Designing a minibinder against peroxiredoxin Q

The target is chloroplastic peroxiredoxin Q from Populus jackii.

Target sequence: SSSVKNTIFAKVNKGQAPPSFTLKDQDGKTLSLSKFKGKPVVVYFYPADETPGCTKQACAFRDSYEKFKKAGAEVVGISGDDPSSHKAFAKKYRLPFTLLSDEGNKIRKEWGVPADLFGTLPGRQTYVLDKKGVVQLIYNNQFQPEKHIDETLKLLQSL

Starting binder sequence: NKKLRKEIKKLRVVRRVRREIRKNGFNEKTRKKVKKIFKDAYDEYKEELDEELKMMAAEFFAHLFREYGGGDYDYDFDFDN

Predicted structure:
């Protein structure tokens, strides 16, 4: 069988290192997941820039950003939008963290982020990786986006 | 229990919306019908309404407009109109 078949069946679980990626940030610069080795990192997948839920989530991460920094953690948001859309989103809401472009939703599919509403809505799922790049939390909550901040901080403070 | 009943009601609303779009496509008439479906659900469940139902409607509608396009797109979904 092909490598594509094997990749499609890979799902990220707690206690594992996820498949790596290299994606463009909002300034068009490439960033690889391995950059975050040595620090905890919050990797959150969200449906799309500037929807009400995604805006609420991003602002909640922004409003608690100092707490994430105090915990030594990086915060990275991932959606299928392109870098220019991410740049506008980050500028409009003064987001201090990195937004990465998963064009074609390849990485979210590789990691097994479930879709919602019978596949009509891209999923909202957050991972916390420890400093060795191992997943310590997987949290899914599509319609209460602010809970992602509470759950990730709770985990980080217990490490 | 009360939590389970809310989940069932939310699922019924989503199924109605998906069926409407699948049957008739995503156009101006369909957008108005979908908006009415969400508004009727909000009005019917007024005393049982929680922020999750509001967010579900807002996110689903925003996603539909992004995926299917439309002339009268409105991210500001107002349950009280």
């Amino acid at each position: 069988s092909s490598s594509v078949k094997n990749t499609i069946f890979a799902k990220v679980n707690k206690g594992q290192a996820p498949p790596s990626f290299t994606l463009k940030d909002q300034d068009g610069k490439t960033l690889s997941l391995s950059k975050f080795k040595g620090k905890p990192v919050v990797v959150y997948f969200y449906p799309a820039d500037e929807t009400p839920g995604c805006t609420k989530q991003a602002c909640a991460f922004r409003d608690s950003y100092e707490k994430f920094k105090k915990a030594g953690a990086e915060v990275v948001g991932i959606s299928g939008d392109d870098p220019s859309s991410h740049k506008a989103f980050a500028k409009k809401y003064r987001l201090p963290f990195t937004l990465l472009s998963d064009e074609g939703n390849k990485i979210r599919k590789e990691w097994g982020v479930p879709a919602d509403l019978f596949g009509t809505l891209p999923g909202r799922q957050t991972y916390v990786l420890d400093k060795k790049g191992v997943v310590q939390l997987i949290y899914n909550n599509q319609f209460q986006p602010e809970k992602h901040i509470d759950e990730t901080l709770k985990l980080l403070q217990s490490l | 229990n009360k939590k389970l009943r809310k989940e069932i009601k939310k699922l019924r609303v989503v199924r109605r919306v998906r069926r409407e779009i699948r049957k008739n496509g995503f156009n101006e008439k369909t957008r108005k019908k979908v908006k009415k479906i969400f508004k009727d659900a909000y009005d019917e469940y007024k005393e049982e309404l929680d922020e999750e139902l509001k967010m579900m409607a807002a996110e689903f509608f925003a996603h539909l407009f992004r995926e299917y396009g439309g002339g009268d797109y409105d991210y500001d979904f107002d349950f009280d109109n």

Every structure and every effect on binding described here is computed by a structure prediction model, and none is measured.

What happens when phenylalanine 60 and arginine 66, both in the binder's third helix, are changed to valine?

Result: The variant scores below the starting design, which remains the working design. Neither binder is placed reliably on the target, so contacts cannot explain the difference.

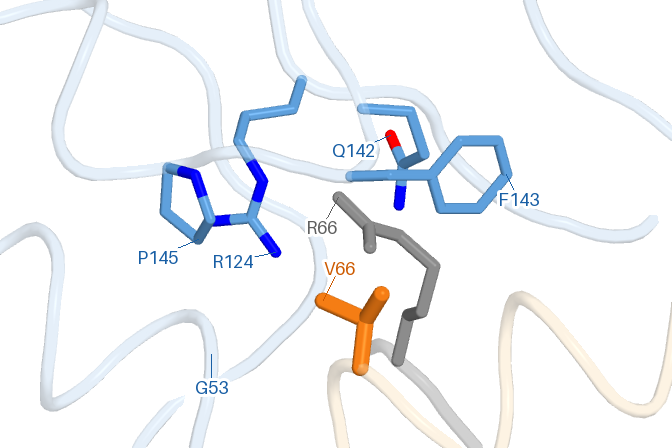
Arginine 66 to valine, with the old binder laid onto the new pose, shows the old side chain in gray, the new in orange and target residues including Arg124 and Phe143 in blue. Only one of the repeated predictions is pictured each time, with dashes for its possible hydrogen bonds; a bond that most other predictions lack is treated as absent in the text.

What comes of changing leucine 11 to tyrosine in the first helix, leucine 49 to glycine in a loop and alanine 58 to glutamate in the third helix?

Result: These edits are predicted to improve binding, and all three enter the working design. The binder now takes up a defined position, with Tyr11 against the target's Phe118 and Glu58 against its Pro52. Gly49 makes no consistent contact, though glycine may help the loop turn. This variant alone cannot show which edit matters.

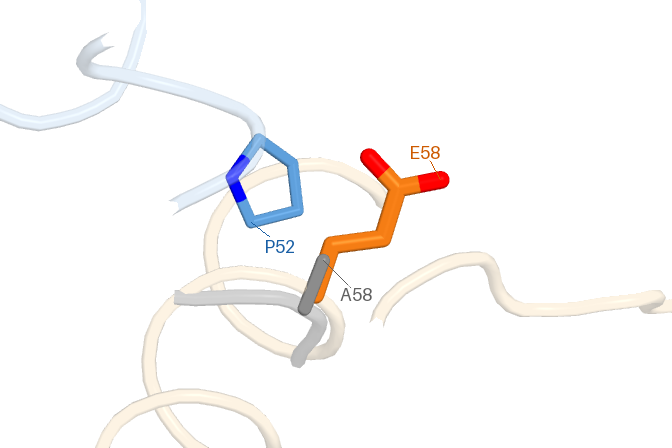
Alanine 58 to glutamate is shown beside the target's Pro52.

How does the third helix respond to glutamate 52 to isoleucine together with glutamate 59 to tyrosine?

Result: The pair is predicted to destabilize the complex greatly and is dropped. In the working design, Glu52 rests on the target's Phe143. Glu59 forms a salt bridge with the target's Arg124, hydrogen bonds to Thr51 and the backbone of Gly53 and Cys54, and lies against Pro52 and Gly53. The variant has no dependable placement. Losing that polar network is a plausible cause, although the two edits are not separated.

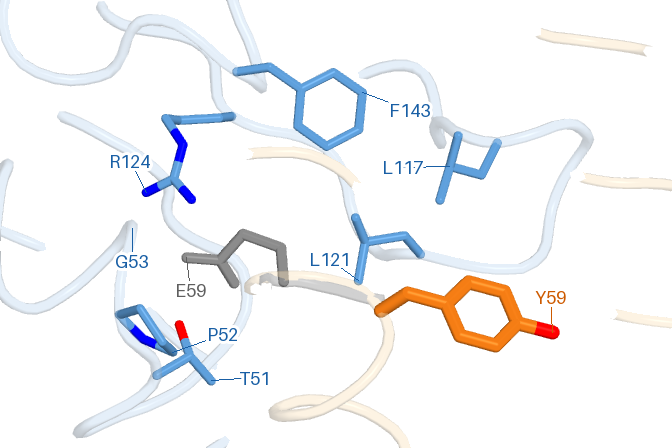
Glutamate 59 to tyrosine is overlaid on the earlier pose near the target's Thr51, Gly53 and Arg124.

What if the binder takes glutamate 7 to lysine in the first helix, plus glutamate 59 to glutamine and arginine 66 to glutamine?

Result: This variant scores far below the working design and is set aside. Glu7 only grazes the target's Phe118, but Arg66 lies on its Ala48 and forms a salt bridge with its Asp81. Glutamine can hydrogen bond, yet lacks the charge for either that bridge or the one from Glu59. The pose becomes uncertain, and no single edit can be blamed.

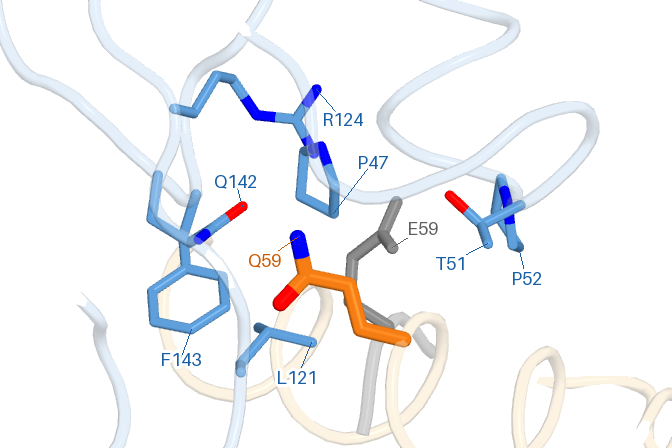
Glutamine replaces glutamate 59 on the earlier pose, with the target's Thr51, Pro52 and Arg124 drawn.

What does reverting the binder's tyrosine 11 to leucine do?

Result: Predicted binding is essentially unchanged, and Tyr11 stays. Leucine meets the target's Phe118 as tyrosine does, so either hydrophobic side chain seems to serve. The earlier gain therefore probably owes more to Gly49, Glu58 or both.

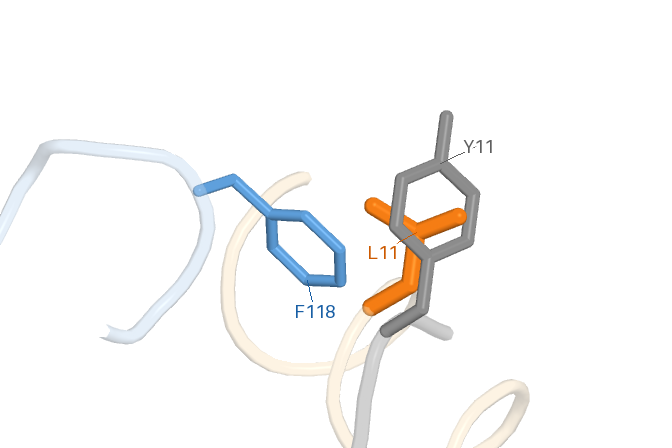
Tyrosine 11 to leucine appears next to the target's Phe118.

How does glutamate 59 to phenylalanine fare by itself?

Result: The edit is predicted to impair binding severely and is not kept. The model can no longer position the binder with confidence. A phenyl ring can neither pair with the target's Arg124 nor accept the hydrogen bonds around Thr51, Gly53 and Cys54, which suggests that this site needs a polar, charged partner.

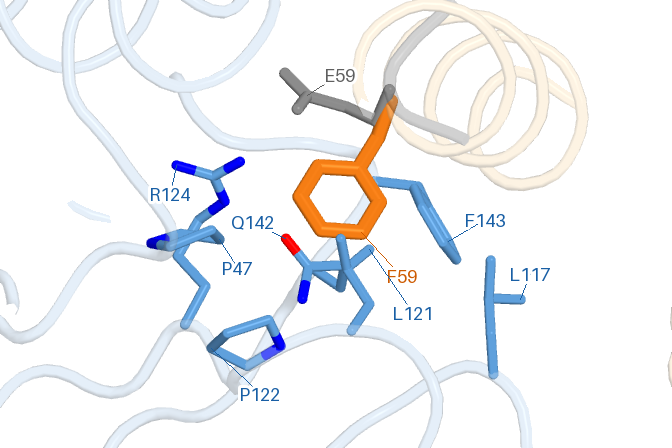
Glutamate 59 to phenylalanine is laid onto the earlier pose among the target's Leu121, Arg124 and Phe143.

And arginine 66 to asparagine, further along the same helix?

Result: The variant scores level with the working design, which keeps Arg66. The shorter, neutral asparagine gives up the salt bridge to the target's Asp81 and just brushes Ala48 and Thr51. That bridge appears dispensable, pointing toward position 59 as the likelier problem in the earlier variant with two glutamines.

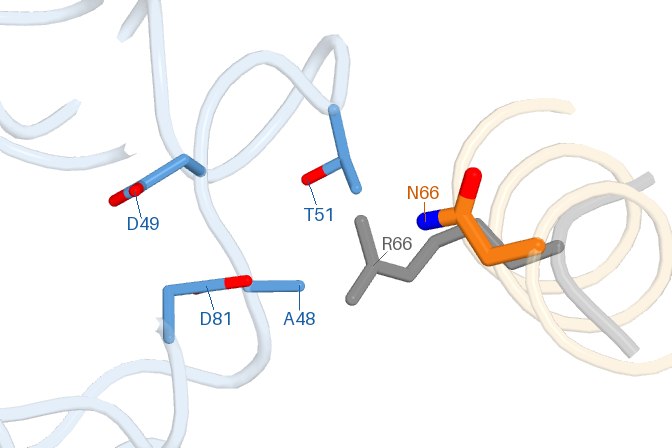
Arginine 66 to asparagine is drawn with the target's Ala48, Thr51 and Asp81.

What follows from histidine 63 to leucine, also in the third helix?

Result: No clear change in binding is predicted, so His63 remains. Histidine hydrogen bonds to the backbone of the target's Thr120 and sits against Thr120 and Leu121. Leucine instead touches Thr51 and Leu121, while the binder's Glu59 loses its bond to the target's Cys54 backbone. Nonpolar contact may offset the lost hydrogen bonds.

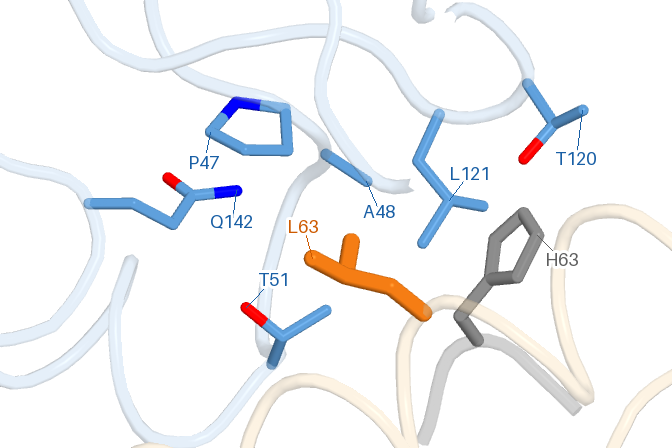
Histidine 63 to leucine is seen near the target's Thr51, Thr120 and Leu121.

What is the effect of glutamate 59 to aspartate?

Result: It is predicted to destabilize the complex and is discarded. Aspartate keeps the negative charge, but the pose still becomes unreliable. Being one carbon shorter, it probably cannot reach the target's Arg124 and the backbone around Gly53 together. The penalty is milder than with phenylalanine, consistent with charge helping but not sufficing.

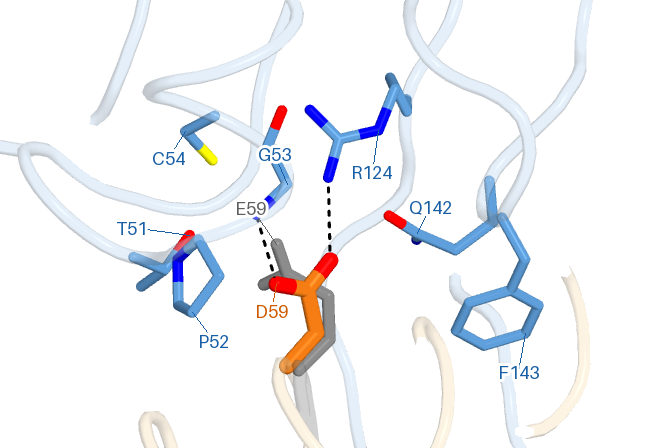
Glutamate 59 to aspartate is shown with the target's Thr51, Gly53, Cys54 and Arg124.

What about alanine 57 to valine in the third helix?

Result: This variant scores far above the working design and replaces it. Neither side chain makes lasting contact with the target, so the effect seems indirect. In the first helix, Lys10 now meets the target's Leu117 and Phe143, and Val14 meets its Phe118. Meanwhile, Glu59 and His63 lose their hydrogen bonds to the backbone of the target's Cys54 and Thr120, respectively. The larger valine may adjust how the helices fit together, bringing the first onto this hydrophobic patch.

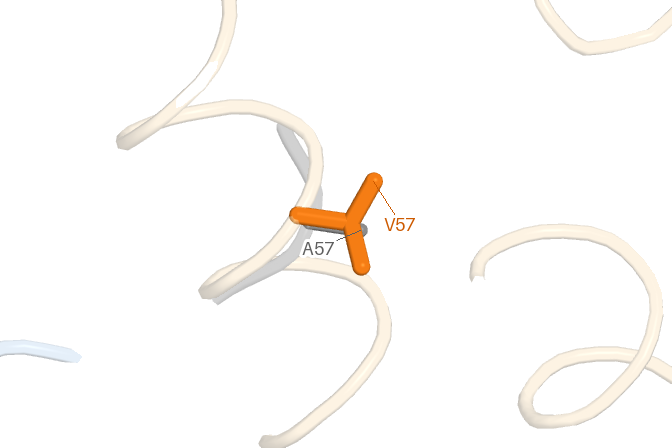
Alanine 57 to valine is shown, with no target residue near enough to draw.

How does the binder fare with glutamate 7 to glutamine, glutamate 59 to serine and arginine 66 to tyrosine?

Result: Binding is predicted to be greatly impaired, and none of the edits is kept. The variant finds no trustworthy pose. Glu7's light touch on the target's Phe118 and Arg66's bridge to Asp81 may contribute, but the main suspect is Ser59, which is short and has no charge to offer the target's Arg124.

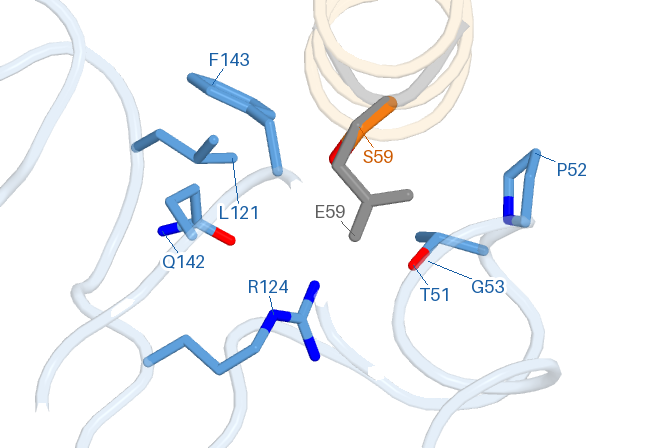
Glutamate 59 to serine is superimposed on the earlier pose near the target's Thr51, Gly53 and Arg124.

What happens with lysine 10 to alanine, tyrosine 11 to glutamate and glutamate 59 to aspartate?

Result: The combination falls far below the working design in score and is rejected. Its placement is uncertain. Alanine lacks the long chain that Lys10 lays across the target's Leu117 and Phe143, and glutamate puts a charge where Tyr11 meets Phe118. Both could add to the cost already seen for Asp59.

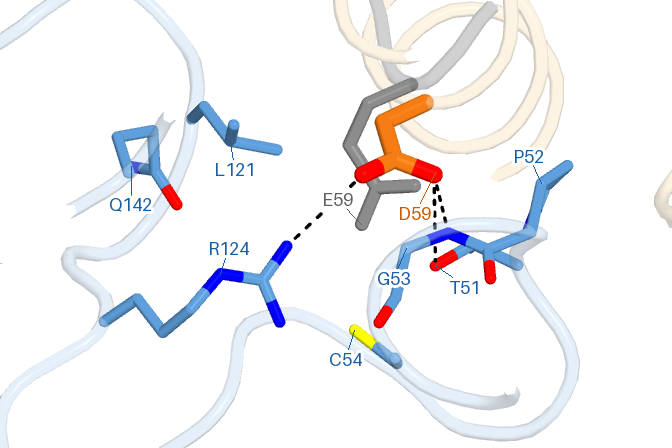
Aspartate takes the place of glutamate 59 beside the target's Thr51, Cys54 and Arg124.

What do arginine 18 to serine in the first helix and methionine 56 to leucine in the third do together?

Result: They are predicted to destabilize the complex strongly, so the working design stands. Arg18 hydrogen bonds to the backbone of the target's Phe118 and lies along Thr120, whereas serine keeps no regular contact. Leu56 touches the target's Leu117 and Phe143, just as methionine does. The binder's Phe60 leaves the target's Thr120, although His63 regains its hydrogen bond there and Tyr75 reaches the target's Glu50. Losing arginine's reach may explain the drop, but a poorer fit of the branched leucine is also possible.

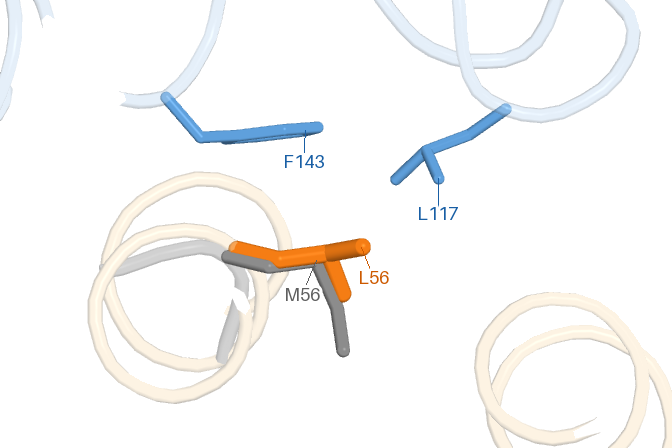
Methionine 56 to leucine is shown against the target's Leu117 and Phe143.

Next, what if lysine 54 and leucine 64 in the third helix each become valine?

Result: The pair is predicted to stabilize the complex, and both edits join the working design. Neither position contacts the target consistently, before or after. Elsewhere, the binder's Lys10 gains contact with the target's Phe118, Met55 with Pro145 and Glu59 with Pro52, while His63 loses touch with Pro122. A small shift in how the binder sits may be responsible, though neither valine can be credited alone.

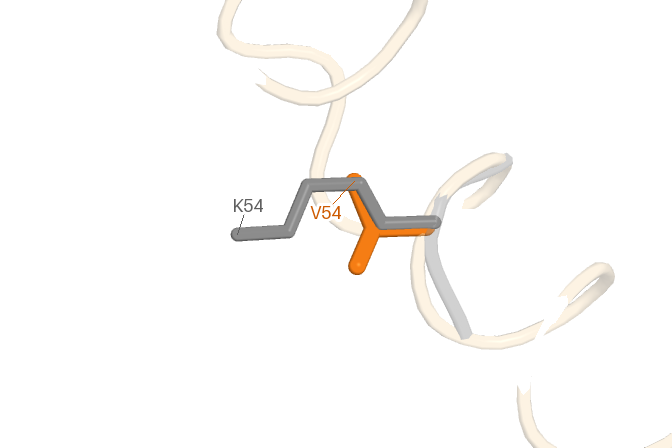
Lysine 54 to valine is pictured without target residues, as none lies close enough.

What does the neighboring edit methionine 55 to aspartate bring?

Result: A large loss of binding is predicted, and Met55 stays. Methionine spans the target's Pro52, Gly53, Phe143 and Pro145. Aspartate retains Phe143 and gains a salt bridge with the target's Lys56, but the binder's Glu59 loses its close fit against Pro52 and Gly53, and Glu52 leaves the target's Gln144. The new charge pair apparently cannot make up for uncovering this largely nonpolar surface.

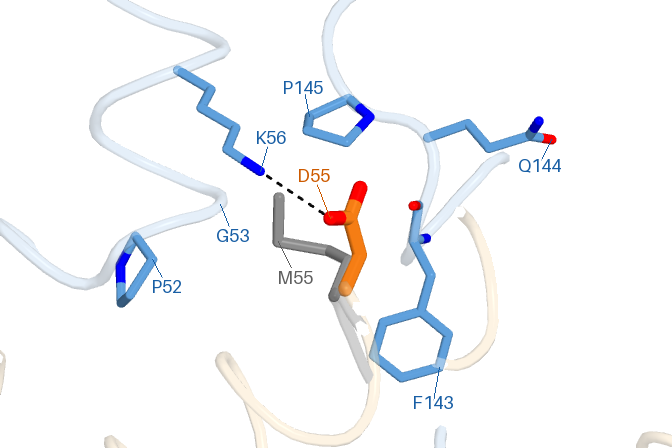
Methionine 55 to aspartate is drawn among the target's Pro52, Lys56, Phe143 and Pro145.

How does glutamate 48 to aspartate, in the binder's second helix, compare?

Result: The score is about the same, and the edit is not adopted. Neither acidic side chain holds a contact with the target. The binder's Glu52 parts from the target's Gln144 here too, suggesting that this contact matters little.

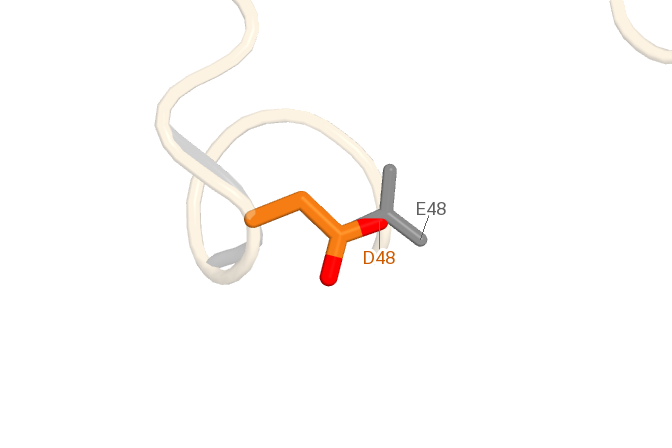
Glutamate 48 to aspartate is shown, with the target too distant to draw.

What happens when glutamate 58 and phenylalanine 60 in the third helix both become arginine?

Result: The edits are predicted to impair binding sharply and are abandoned. Glu58 rests on the target's Pro52, and Phe60 on its Leu117 and Thr120, but the variant has no reliable pose. Arginine may suit the nonpolar Leu117 poorly, and added positive charge around Glu59 could disturb its pairing with the target's Arg124. These possibilities cannot be told apart.

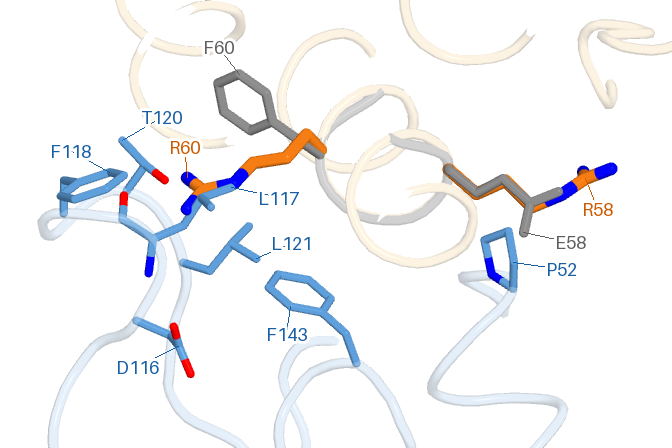
Phenylalanine 60 to arginine and glutamate 58 to arginine are overlaid on the earlier pose near the target's Pro52, Leu117 and Thr120.

What comes of tyrosine 11 to phenylalanine combined with glutamate 59 to arginine?

Result: The variant scores well below the working design, a large loss, and is not retained. Its position on the target is again uncertain. Phenylalanine should still suit the target's Phe118, given that leucine does. The likelier cause is Arg59, which reverses the charge facing the target's Arg124 and cannot accept glutamate's hydrogen bonds.

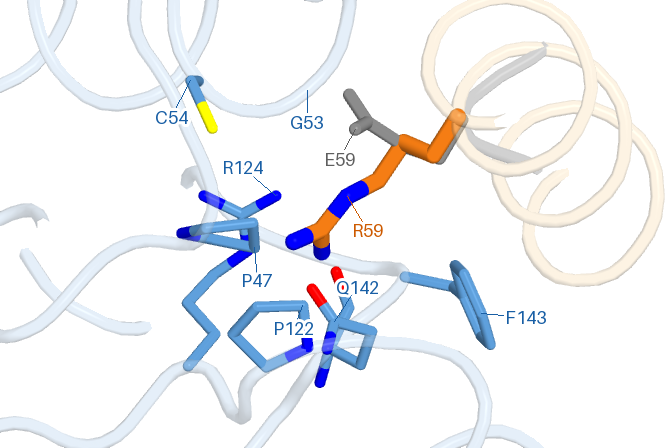
Glutamate 59 to arginine is placed on the earlier pose with the target's Gly53, Cys54 and Arg124.

What does tyrosine 45 to phenylalanine do in the second helix?

Result: Predicted binding holds steady, and Tyr45 is kept. Neither ring engages the target consistently, so the hydroxyl group seems unimportant to the interface.

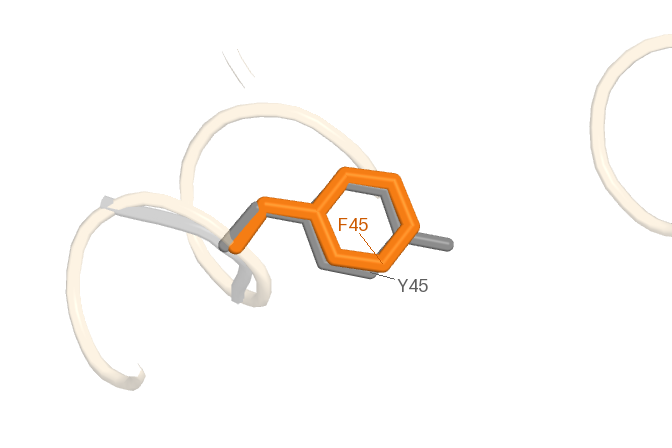
Tyrosine 45 to phenylalanine appears with no target residue in drawing range.

The best design overall carries leucine 11 to tyrosine, leucine 49 to glycine, lysine 54 to valine, alanine 57 to valine, alanine 58 to glutamate and leucine 64 to valine. It scores far above the start, and its interface is predicted with confidence.

Final binder sequence: NKKLRKEIKKYRVVRRVRREIRKNGFNEKTRKKVKKIFKDAYDEYKEEGDEELVMMVEEFFAHVFREYGGGDYDYDFDFDN

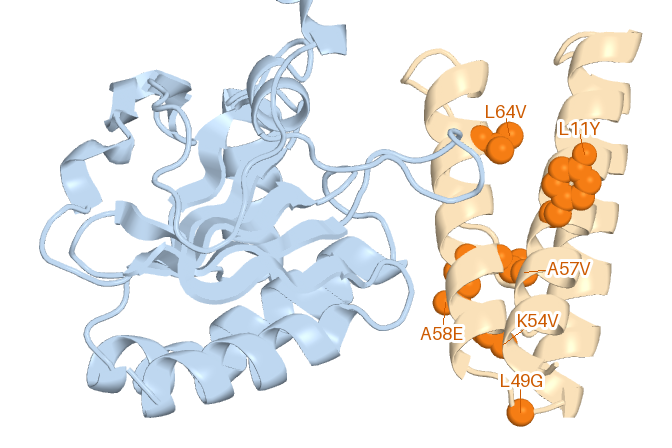
The whole final complex shows the target in pale blue, the binder in pale orange and the side chains that differ from the start as orange spheres.

Above all, the predictions favor glutamate at binder position 59, with the charge and length to join the target's Arg124, Thr51 and the backbone of Gly53 and Cys54. Every variant that replaces it scores lower, even with aspartate.

Around that anchor, they favor nonpolar contact. The binder's Met55 covers the target's Pro52, Gly53, Phe143 and Pro145, and aspartate there is costly despite its salt bridge. The target's Leu117, Phe118, Thr120 and Phe143 are covered by the binder's Lys10, Val14, Arg18, Met56, Phe60 and a tyrosine or leucine at 11. Variants that shorten these side chains or add charge among them score poorly, though that evidence comes from combined edits. Positions 63 and 66 are more forgiving, accepting leucine and asparagine.

Away from direct contact, the predictions favor valine at 57 and the valine pair at 54 and 64, probably because they help seat the binder's first and third helices against the target.